Supplementary Note: Substitutions in a Nanobody Directed at an Addiction Module Antitoxin

Target, an addiction module antitoxin from Hyphomicrobiales: MVLETTRFDVLDHLKTPEERVAYLEAAFEDGDPSLIAHALGDVARSIGMTTVAKEAGITREALYRSLSENGDPKLSTLLGVMKALGLHLSVTATDKRAA
Starting nanobody (VHH), numbered sequentially along the chain: QVQLVESGGGLVQAGDSLRLSCAASGRSSKFDVEGWFRQALGKEREFVAVIVFGGRSTYYTDSVKGRFTISRDNAKNTVYLQMNSLKPEDTAVYYCARIVREPDPDSDSYIEYDYWGQGTQVTVSS

Computed backbone of the complex, before any changes:
Amino acid sequence: MVLETTRFDVLDHLKTPEERVAYLEAAFEDGDPSLIAHALGDVARSIGMTTVAKEAGITREALYRSLSENGDPKLSTLLGVMKALGLHLSVTATDKRAA
Amino acid sequence: QVQLVESGGGLVQAGDSLRLSCAASGRSSKFDVEGWFRQALGKEREFVAVIVFGGRSTYYTDSVKGRFTISRDNAKNTVYLQMNSLKPEDTAVYYCARIVREPDPDSDSYIEYDYWGQGTQVTVSS
């Protein structure tokens, strides 16, 4: 018996912390706030929206709206979600010279 | 409201390379999953390769890893599948697909709307 899926589900590829970080880094590298919000929504769904919302200190519905395609989360919401995901933001200067 | 047109299929010998193209018109979004699925005669359609985030994340089924490369030209709204080291078991109709995902507010799931091209035949002889 061969178990095959006829569909692709991104959430099946977001089960480990390493997979989640790689996914989010791709979105942040793009820089589009809507893409970043959507990517955070994917990761939050892979964990559970109710769980993430509780840890971020907001309602599930507020989290849903903030992380939707048309969402524009406040900075405090973004940081709360990152903390709930076990992540923090850091900044690195860009070095344009080749080594 | 997405139209997908595949091209580049054909008959080749084992070990050859082939490049498929999928030109899309209509809606364009980095939120969509875009890519290629295939269906061999008498088998179910299977995932081959997809792009997310306009090319920044890619995923492959195990049997094609290292041989196939998916890429996207965002200016042309076109997705490519470079197929190297082709084997007879790669023989199938290859379908370009775009999967539009809308979050379901009542679950941890998505409502999905799939758009498919007409398919292009790839035949690999031994």

Structures and effects alike were computed with a structure prediction model, not measured, and real binding may differ.

1. The first mutant combined two CDR3 substitutions, R101->G and S107->P, and was predicted to bind much worse than the parent sequence, which was therefore kept. In the parent, the nanobody's R101 formed a salt bridge with target D42, and the backbone of its S107 hydrogen-bonded to target R60. The model gave no reliable placement for the mutant, so no replacement contacts can be described. Glycine has no side chain with which to pair with an acid, which probably contributed, but the two substitutions were not separated here.

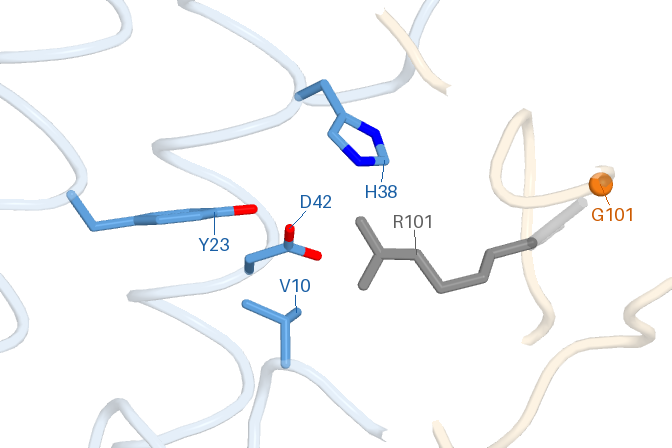
Close-up of R101->G with target residues V10, Y23, H38 and D42; the old side chain is gray, the new one orange and the target's residues blue. Throughout, dashed lines are the polar contacts of just the one model drawn; some don't hold up in repeat predictions, and the text doesn't count them.

2. R56->T, in CDR2, was computed to be harmless, with binding about level with the parent sequence, which was retained. The nanobody's R56 had lain against target E29 and D30 and formed salt bridges with both. The shorter, uncharged T56 gave up those charge pairs and rested on target A26 instead. Since the loss cost little overall, the salt bridges were probably not essential to the modelled complex, even though arginine suits an acidic patch in principle.

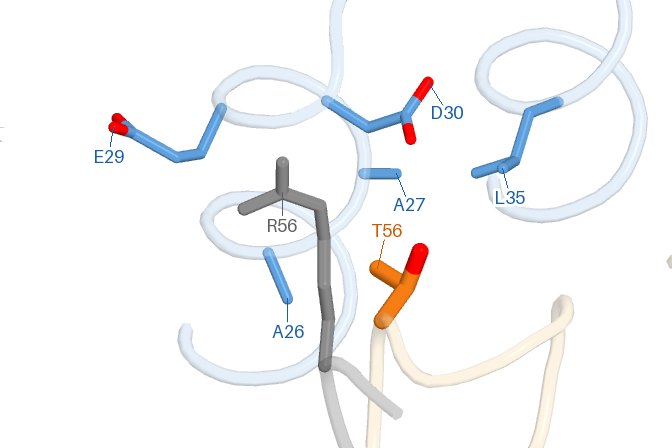
Close-up of R56->T with target residues A26, A27, E29, D30 and L35.

3. Y110->V and D114->N, both in CDR3, were introduced together, and the pair was predicted to boost binding. This mutant became the new parent sequence. The gain is not what the contacts would suggest. The nanobody's Y110 had packed on target L11 and R45 and hydrogen-bonded to target D42 and R45, whereas V110 only grazed these residues. D114 had been marginally close to target R7, and N114 made just a slight contact with target V2. Packing of the nanobody's P103 on target Y64 was also lost. The contacts leave the improvement unexplained, and the pair alone does not show which substitution was responsible.

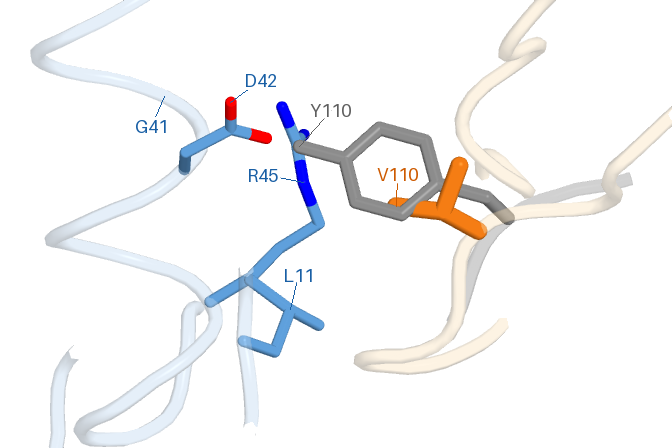
Close-up of Y110->V with target residues L11, G41, D42 and R45.

4. P103->I, in CDR3, was predicted to bind worse, and the parent sequence stood. The nanobody's P103 had packed on target R45, with its backbone hydrogen-bonded to target Y64. I103 preserved both interactions and added side-chain packing on Y64, so the local contacts did not deteriorate. The visible cost lay at the neighboring R101 of the nanobody, which lost its packing on target V10 and came close to target R45. Two positive charges repel, which may account for part of the decline.

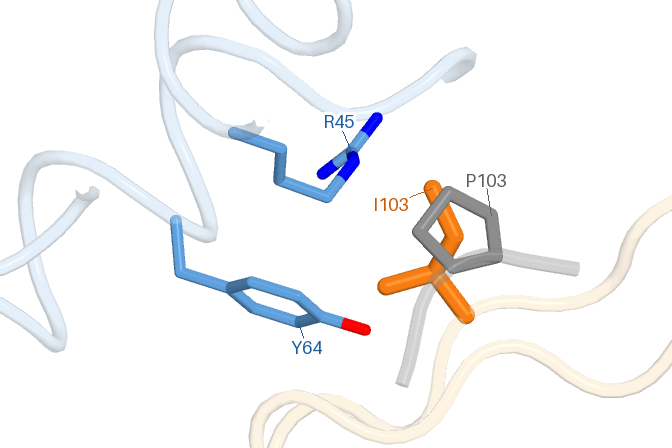
Close-up of P103->I with target residues R45 and Y64.

5. F31->V, in CDR1, was computed to be strongly unfavorable, so F31 was kept. The nanobody's F31 had packed on target S34, L35, H38 and E69, a broad set of contacts for one side chain. No dependable arrangement was obtained for the V31 mutant. Valine is also hydrophobic but is much smaller and lacks the aromatic ring, so it probably could not cover the same surface.

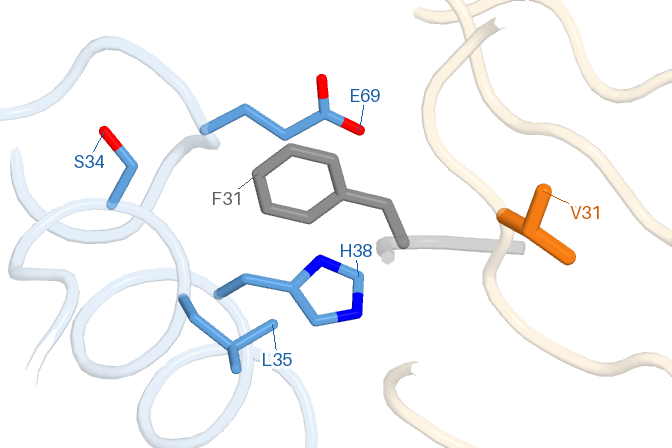
Close-up of F31->V, with the mutant laid onto the earlier design's pose, showing target residues S34, L35, H38 and E69.

6. R101->N, in CDR3, was predicted to diminish binding, and the parent sequence was not replaced. There, the nanobody's R101 packed on target V10 and formed a salt bridge with target D42. N101 held no lasting contact with the target, and the backbone hydrogen bond from the nanobody's P103 to target Y64 disappeared as well. Asparagine is polar but shorter and uncharged, so it could not replace the charge pairing with D42, a likely reason for the loss.

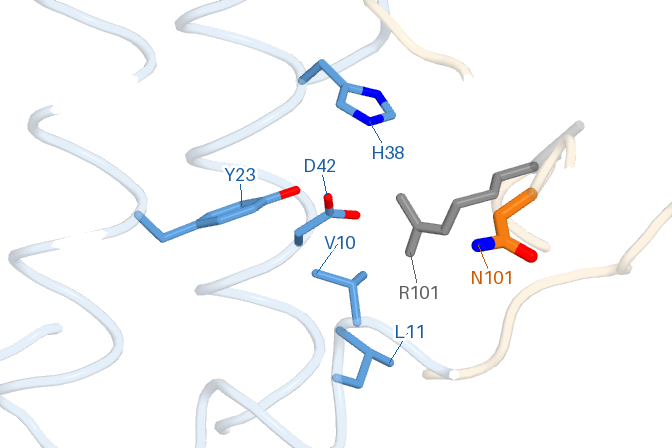
Close-up of R101->N with target residues V10, L11, Y23, H38 and D42.

7. D108->L and E112->M, a pair in CDR3, were predicted to make binding worse, and neither was carried forward. The nanobody's D108 had packed on target G48, hydrogen-bonded through its side chain to the backbone of target M49, and formed a salt bridge with target R60. L108 instead lay against target R60, E61 and Y64. At the second position, E112 had sat near target D9, an acid facing an acid, while M112 packed on D9. Relieving that repulsion did not rescue the mutant. The nanobody's R101 gained a hydrogen bond to target H38 but lost packing on V10, and P103 lost its contacts with target R45 and Y64. The loss of D108's polar interactions is a plausible cause, although the paired design prevents a firm assignment.

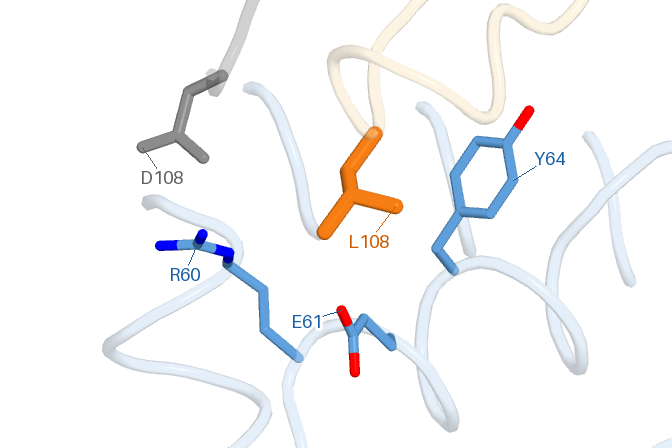
Close-up of D108->L, with the old binder laid onto the new pose, showing target residues R60, E61 and Y64.

8. R101->L, in CDR3, was computed to be highly unfavorable, leaving the parent sequence in place. Once again the interactions at stake were the nanobody R101's packing on target V10 and its salt bridge with target D42. The L101 mutant could not be placed with confidence. Leucine could in principle satisfy a hydrophobic neighbor such as V10, but it offers nothing to the negative charge of D42, which probably weighed against it.

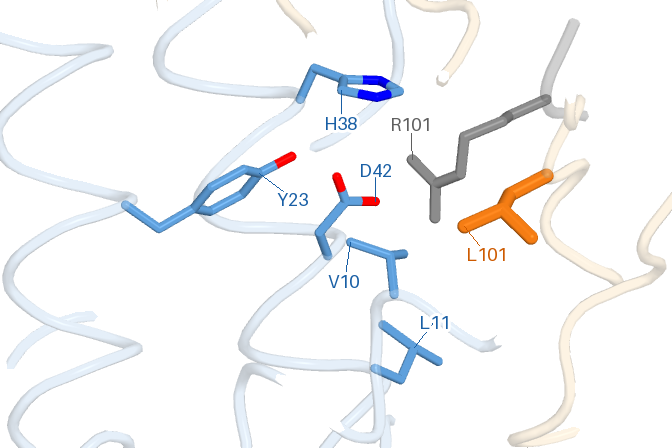
Close-up of R101->L with target residues V10, L11, Y23, H38 and D42.

9. N114->D, in CDR3, restored the starting residue at this position while V110 remained, and was predicted to be harmful. N114 was kept. This mutant isolates one half of the earlier pair: with V110 present, asparagine was favored over aspartate. The contacts say little about why, since the nanobody's N114 only brushed target V2 and D114 had no stable contact at all. One possibility is that a negative charge without a partner was a burden that the neutral asparagine avoided.

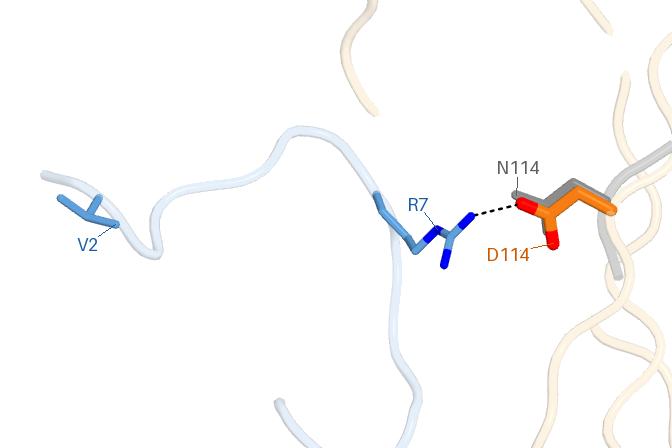
Close-up of N114->D with target residues V2 and R7.

10. F31->R in CDR1 and P105->Y in CDR3 were tested as a pair and were together predicted to be harmless, neither clearly better nor worse than the parent sequence, which was retained. The nanobody's R31 gave up the packing of F31 on target S34 and L35, kept contact with target H38 and E69, and formed a salt bridge with E69. Y105 continued to pack on target Y64, reached target E61, and gained a backbone hydrogen bond to target R60. V110 also packed on target R45. The new charge pair with E69 may have offset the lost hydrophobic contact, but the contribution of Y105 cannot be separated.

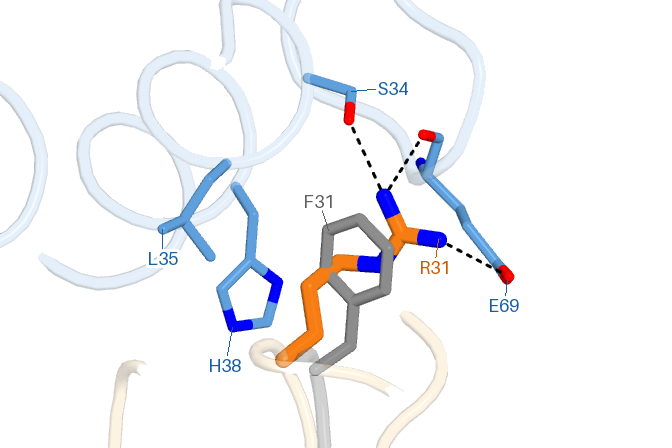
Close-up of F31->R with target residues S34, L35, H38 and E69.

11. F31->L, in CDR1, was predicted to bind much worse, and the parent sequence was unchanged. In it, the nanobody's F31 packed on target S34, L35, H38 and E69. The model reached no trustworthy pose with L31. Leucine is larger than valine and fully hydrophobic, yet it too failed, which suggests that greasiness alone was not sufficient and that the flat aromatic ring mattered here.

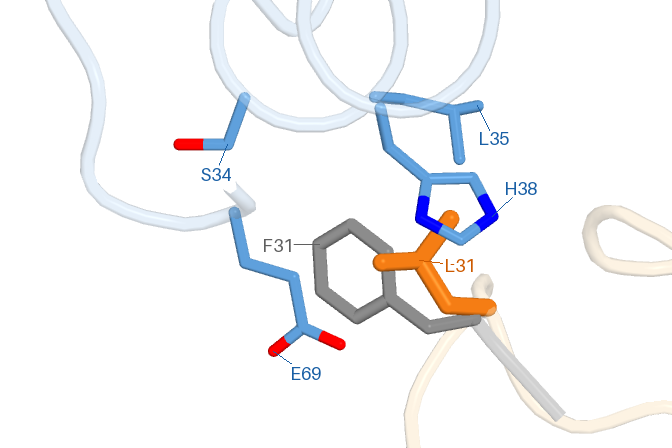
Close-up of F31->L, with the mutant laid onto the earlier design's pose, showing target residues S34, L35, H38 and E69.

12. R101->H, in CDR3, was predicted to be severely harmful, and R101 remained. The parent residue packed on target V10 and paired with target D42 through opposite charges. For H101, the predicted complex was too uncertain to interpret. Histidine is shorter than arginine and mostly uncharged at neutral pH, so it was probably a weak substitute as a partner for D42.

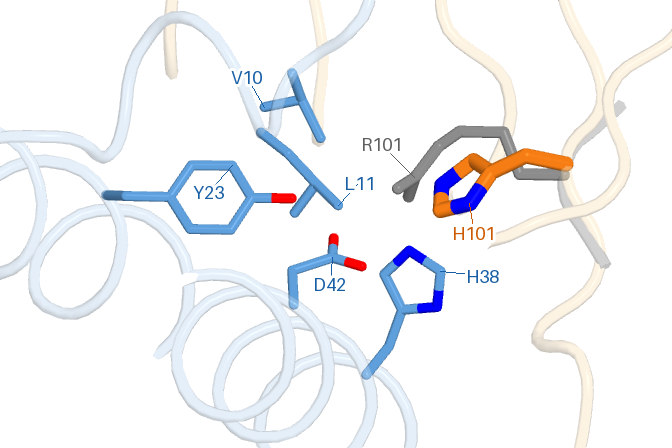
Close-up of R101->H with target residues V10, L11, Y23, H38 and D42.

13. D108->T, in CDR3, was computed to be very unfavorable and was not adopted. The nanobody's D108 lost its packing on target G48, its side-chain hydrogen bond to the backbone of target M49 and its salt bridge with target R60; T108 merely packed on target Y64. New contacts arose elsewhere, with the nanobody's I99 on target F8 and the backbone of S107 hydrogen-bonded to Y64. However, R101 moved near the like-charged target R45 and lost V10, P103 lost R45, and F53 lost target A39. Threonine is polar but carries no negative charge for R60, a probable contributor to the drop.

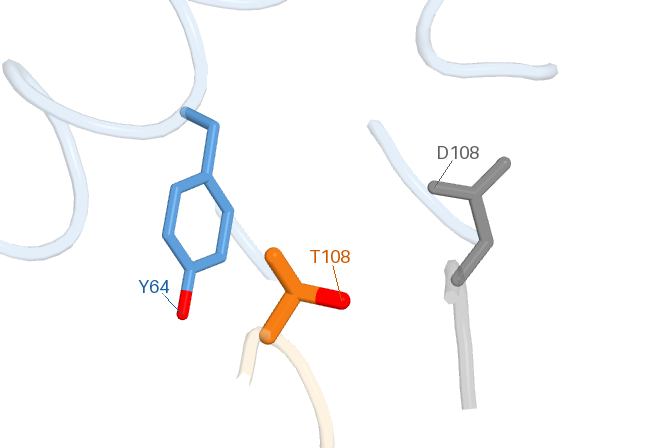
Close-up of D108->T, with the old binder laid onto the new pose, showing target residue Y64.

14. N114->Y, in CDR3, was predicted to bind better and became the new parent sequence. The nanobody's N114 had barely met target V2, whereas the side chain of Y114 hydrogen-bonded to the backbone of target F8. The nanobody's framework residue E44 also came to pack on target E4. Tyrosine combines a large aromatic ring with a polar hydroxyl, so it could plausibly reach a partner that asparagine did not.

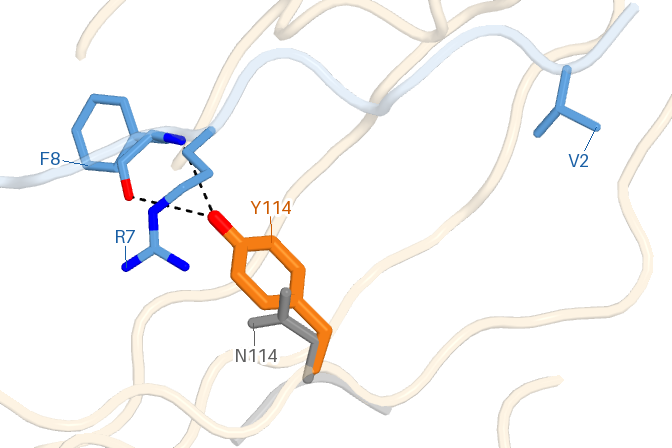
Close-up of N114->Y with target residues V2, R7 and F8.

15. F31->I in CDR1, made together with P105->Y in CDR3, was predicted to diminish binding, and the parent sequence was kept. The nanobody's I31 still touched target H38 and E69 but no longer packed on target S34 or L35. Y105 retained the backbone hydrogen bond to target R60 and the packing on Y64, and added target E61. R101 gained a hydrogen bond to H38. Since the contacts around Y105 were largely preserved, the smaller, non-aromatic I31 is the likelier source of the loss, though the pair does not prove it.

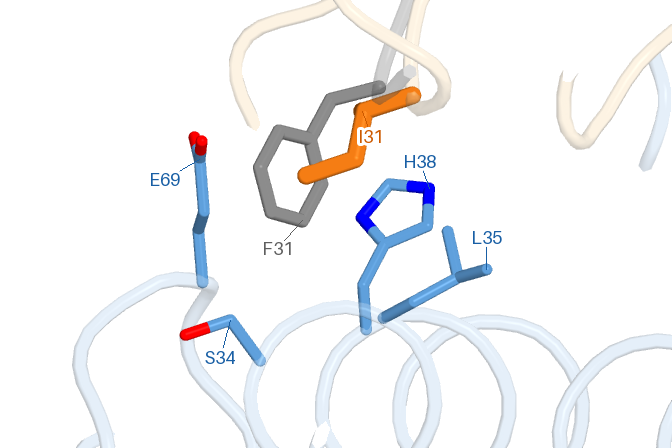
Close-up of F31->I with target residues S34, L35, H38 and E69.

16. V50->I, in CDR2, was predicted to be neutral, and V50 was retained. Both the nanobody's V50 and its replacement I50 packed on target F8, while the neighboring F53 lost its contact with target A39. The two side chains differ by a single carbon and are both hydrophobic, which fits the near-absence of any effect.

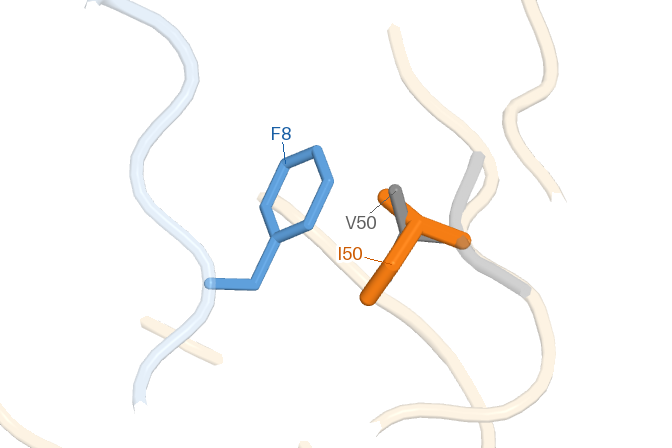
Close-up of V50->I with target residue F8.

17. F53->L, in CDR2, was predicted to be helpful and was carried forward as the new parent sequence. The nanobody's F53 had packed on target Y23, A26, A27, L35 and A39; L53 kept Y23, A27 and L35 only. The contact between the nanobody's E44 and target E4 was also lost. Fewer contacts do not by themselves explain a gain. Perhaps the smaller leucine fitted this hydrophobic patch with less crowding.

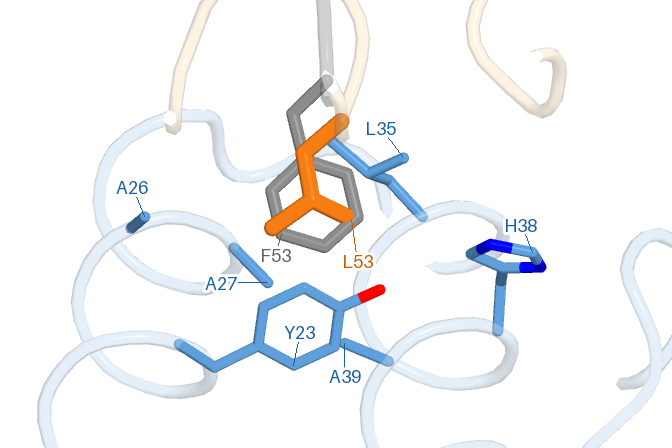
Close-up of F53->L with target residues Y23, A26, A27, L35, H38 and A39.

18. S29->A in CDR1 and L53->W in CDR2 were introduced together and predicted to bind worse, so the parent sequence was kept. The nanobody's W53 touched more of the target than L53 had, packing on Y23, A26, L35, H38 and A39, and A29 lost a faint contact with target E69. Elsewhere, I99 packed on target F8, R101 hydrogen-bonded to H38, and E112 formed a salt bridge with target R7, but K30 lost its salt bridge with target D30. That lost charge pair, or the bulk of tryptophan, may have outweighed the gains; the pair leaves this open.

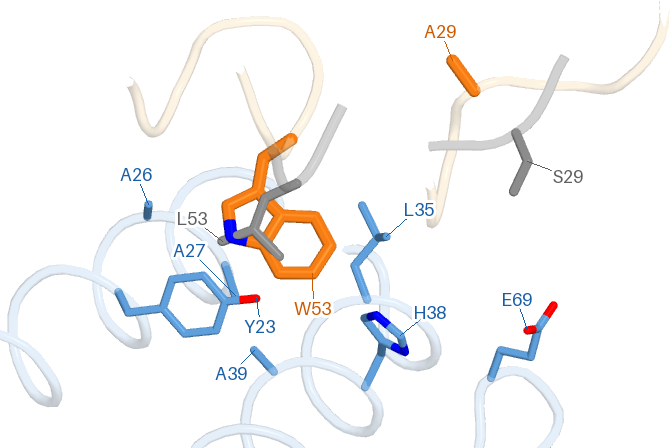
Close-up of L53->W and S29->A with target residues Y23, A26, A27, L35, H38, A39 and E69.

The best design overall was the mutant from paragraph 17, which differed from the starting nanobody by Y110->V, D114->Y and F53->L and was predicted to bind much better than it.

Final nanobody sequence: QVQLVESGGGLVQAGDSLRLSCAASGRSSKFDVEGWFRQALGKEREFVAVIVLGGRSTYYTDSVKGRFTISRDNAKNTVYLQMNSLKPEDTAVYYCARIVREPDPDSDSVIEYYYWGQGTQVTVSS

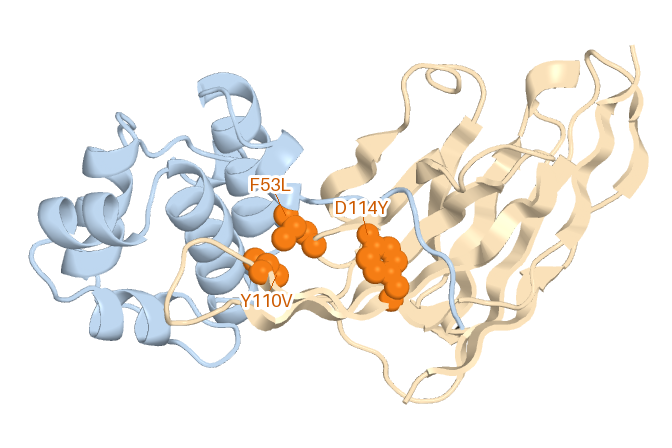
The whole final complex, with the target in pale blue, the binder in pale orange and the side chains that differ from the start shown as orange spheres.

Taken together, the predictions favored a nanobody that matched both the charges and the hydrophobic patches of this antitoxin. At position 101 they favored arginine, facing target D42 and V10: asparagine, leucine and histidine all fared worse, as did glycine in a pair. At position 108 they favored aspartate, which served target R60 and the backbone of M49; threonine failed, and leucine did so alongside a second substitution. Position 31 called for phenylalanine against target S34, L35, H38 and E69. Smaller aliphatic residues were best avoided there, while arginine was tolerated when paired with P105->Y.

At position 53, a medium-sized hydrophobic residue was preferred, with leucine ahead of phenylalanine; tryptophan also fell short, but only in combination with S29->A. Position 114 favored tyrosine over asparagine, and asparagine over aspartate, near target F8. Proline was preferred to isoleucine at position 103. Position 50 needed only a modest hydrophobic side chain against F8, and position 56 did not require its arginine. The value of V110 remains uncertain, because it was never tested apart from the change at 114. More generally, the predictions advised against giving up a charge partner for D42 or R60, and against assuming that more contacts mean better binding.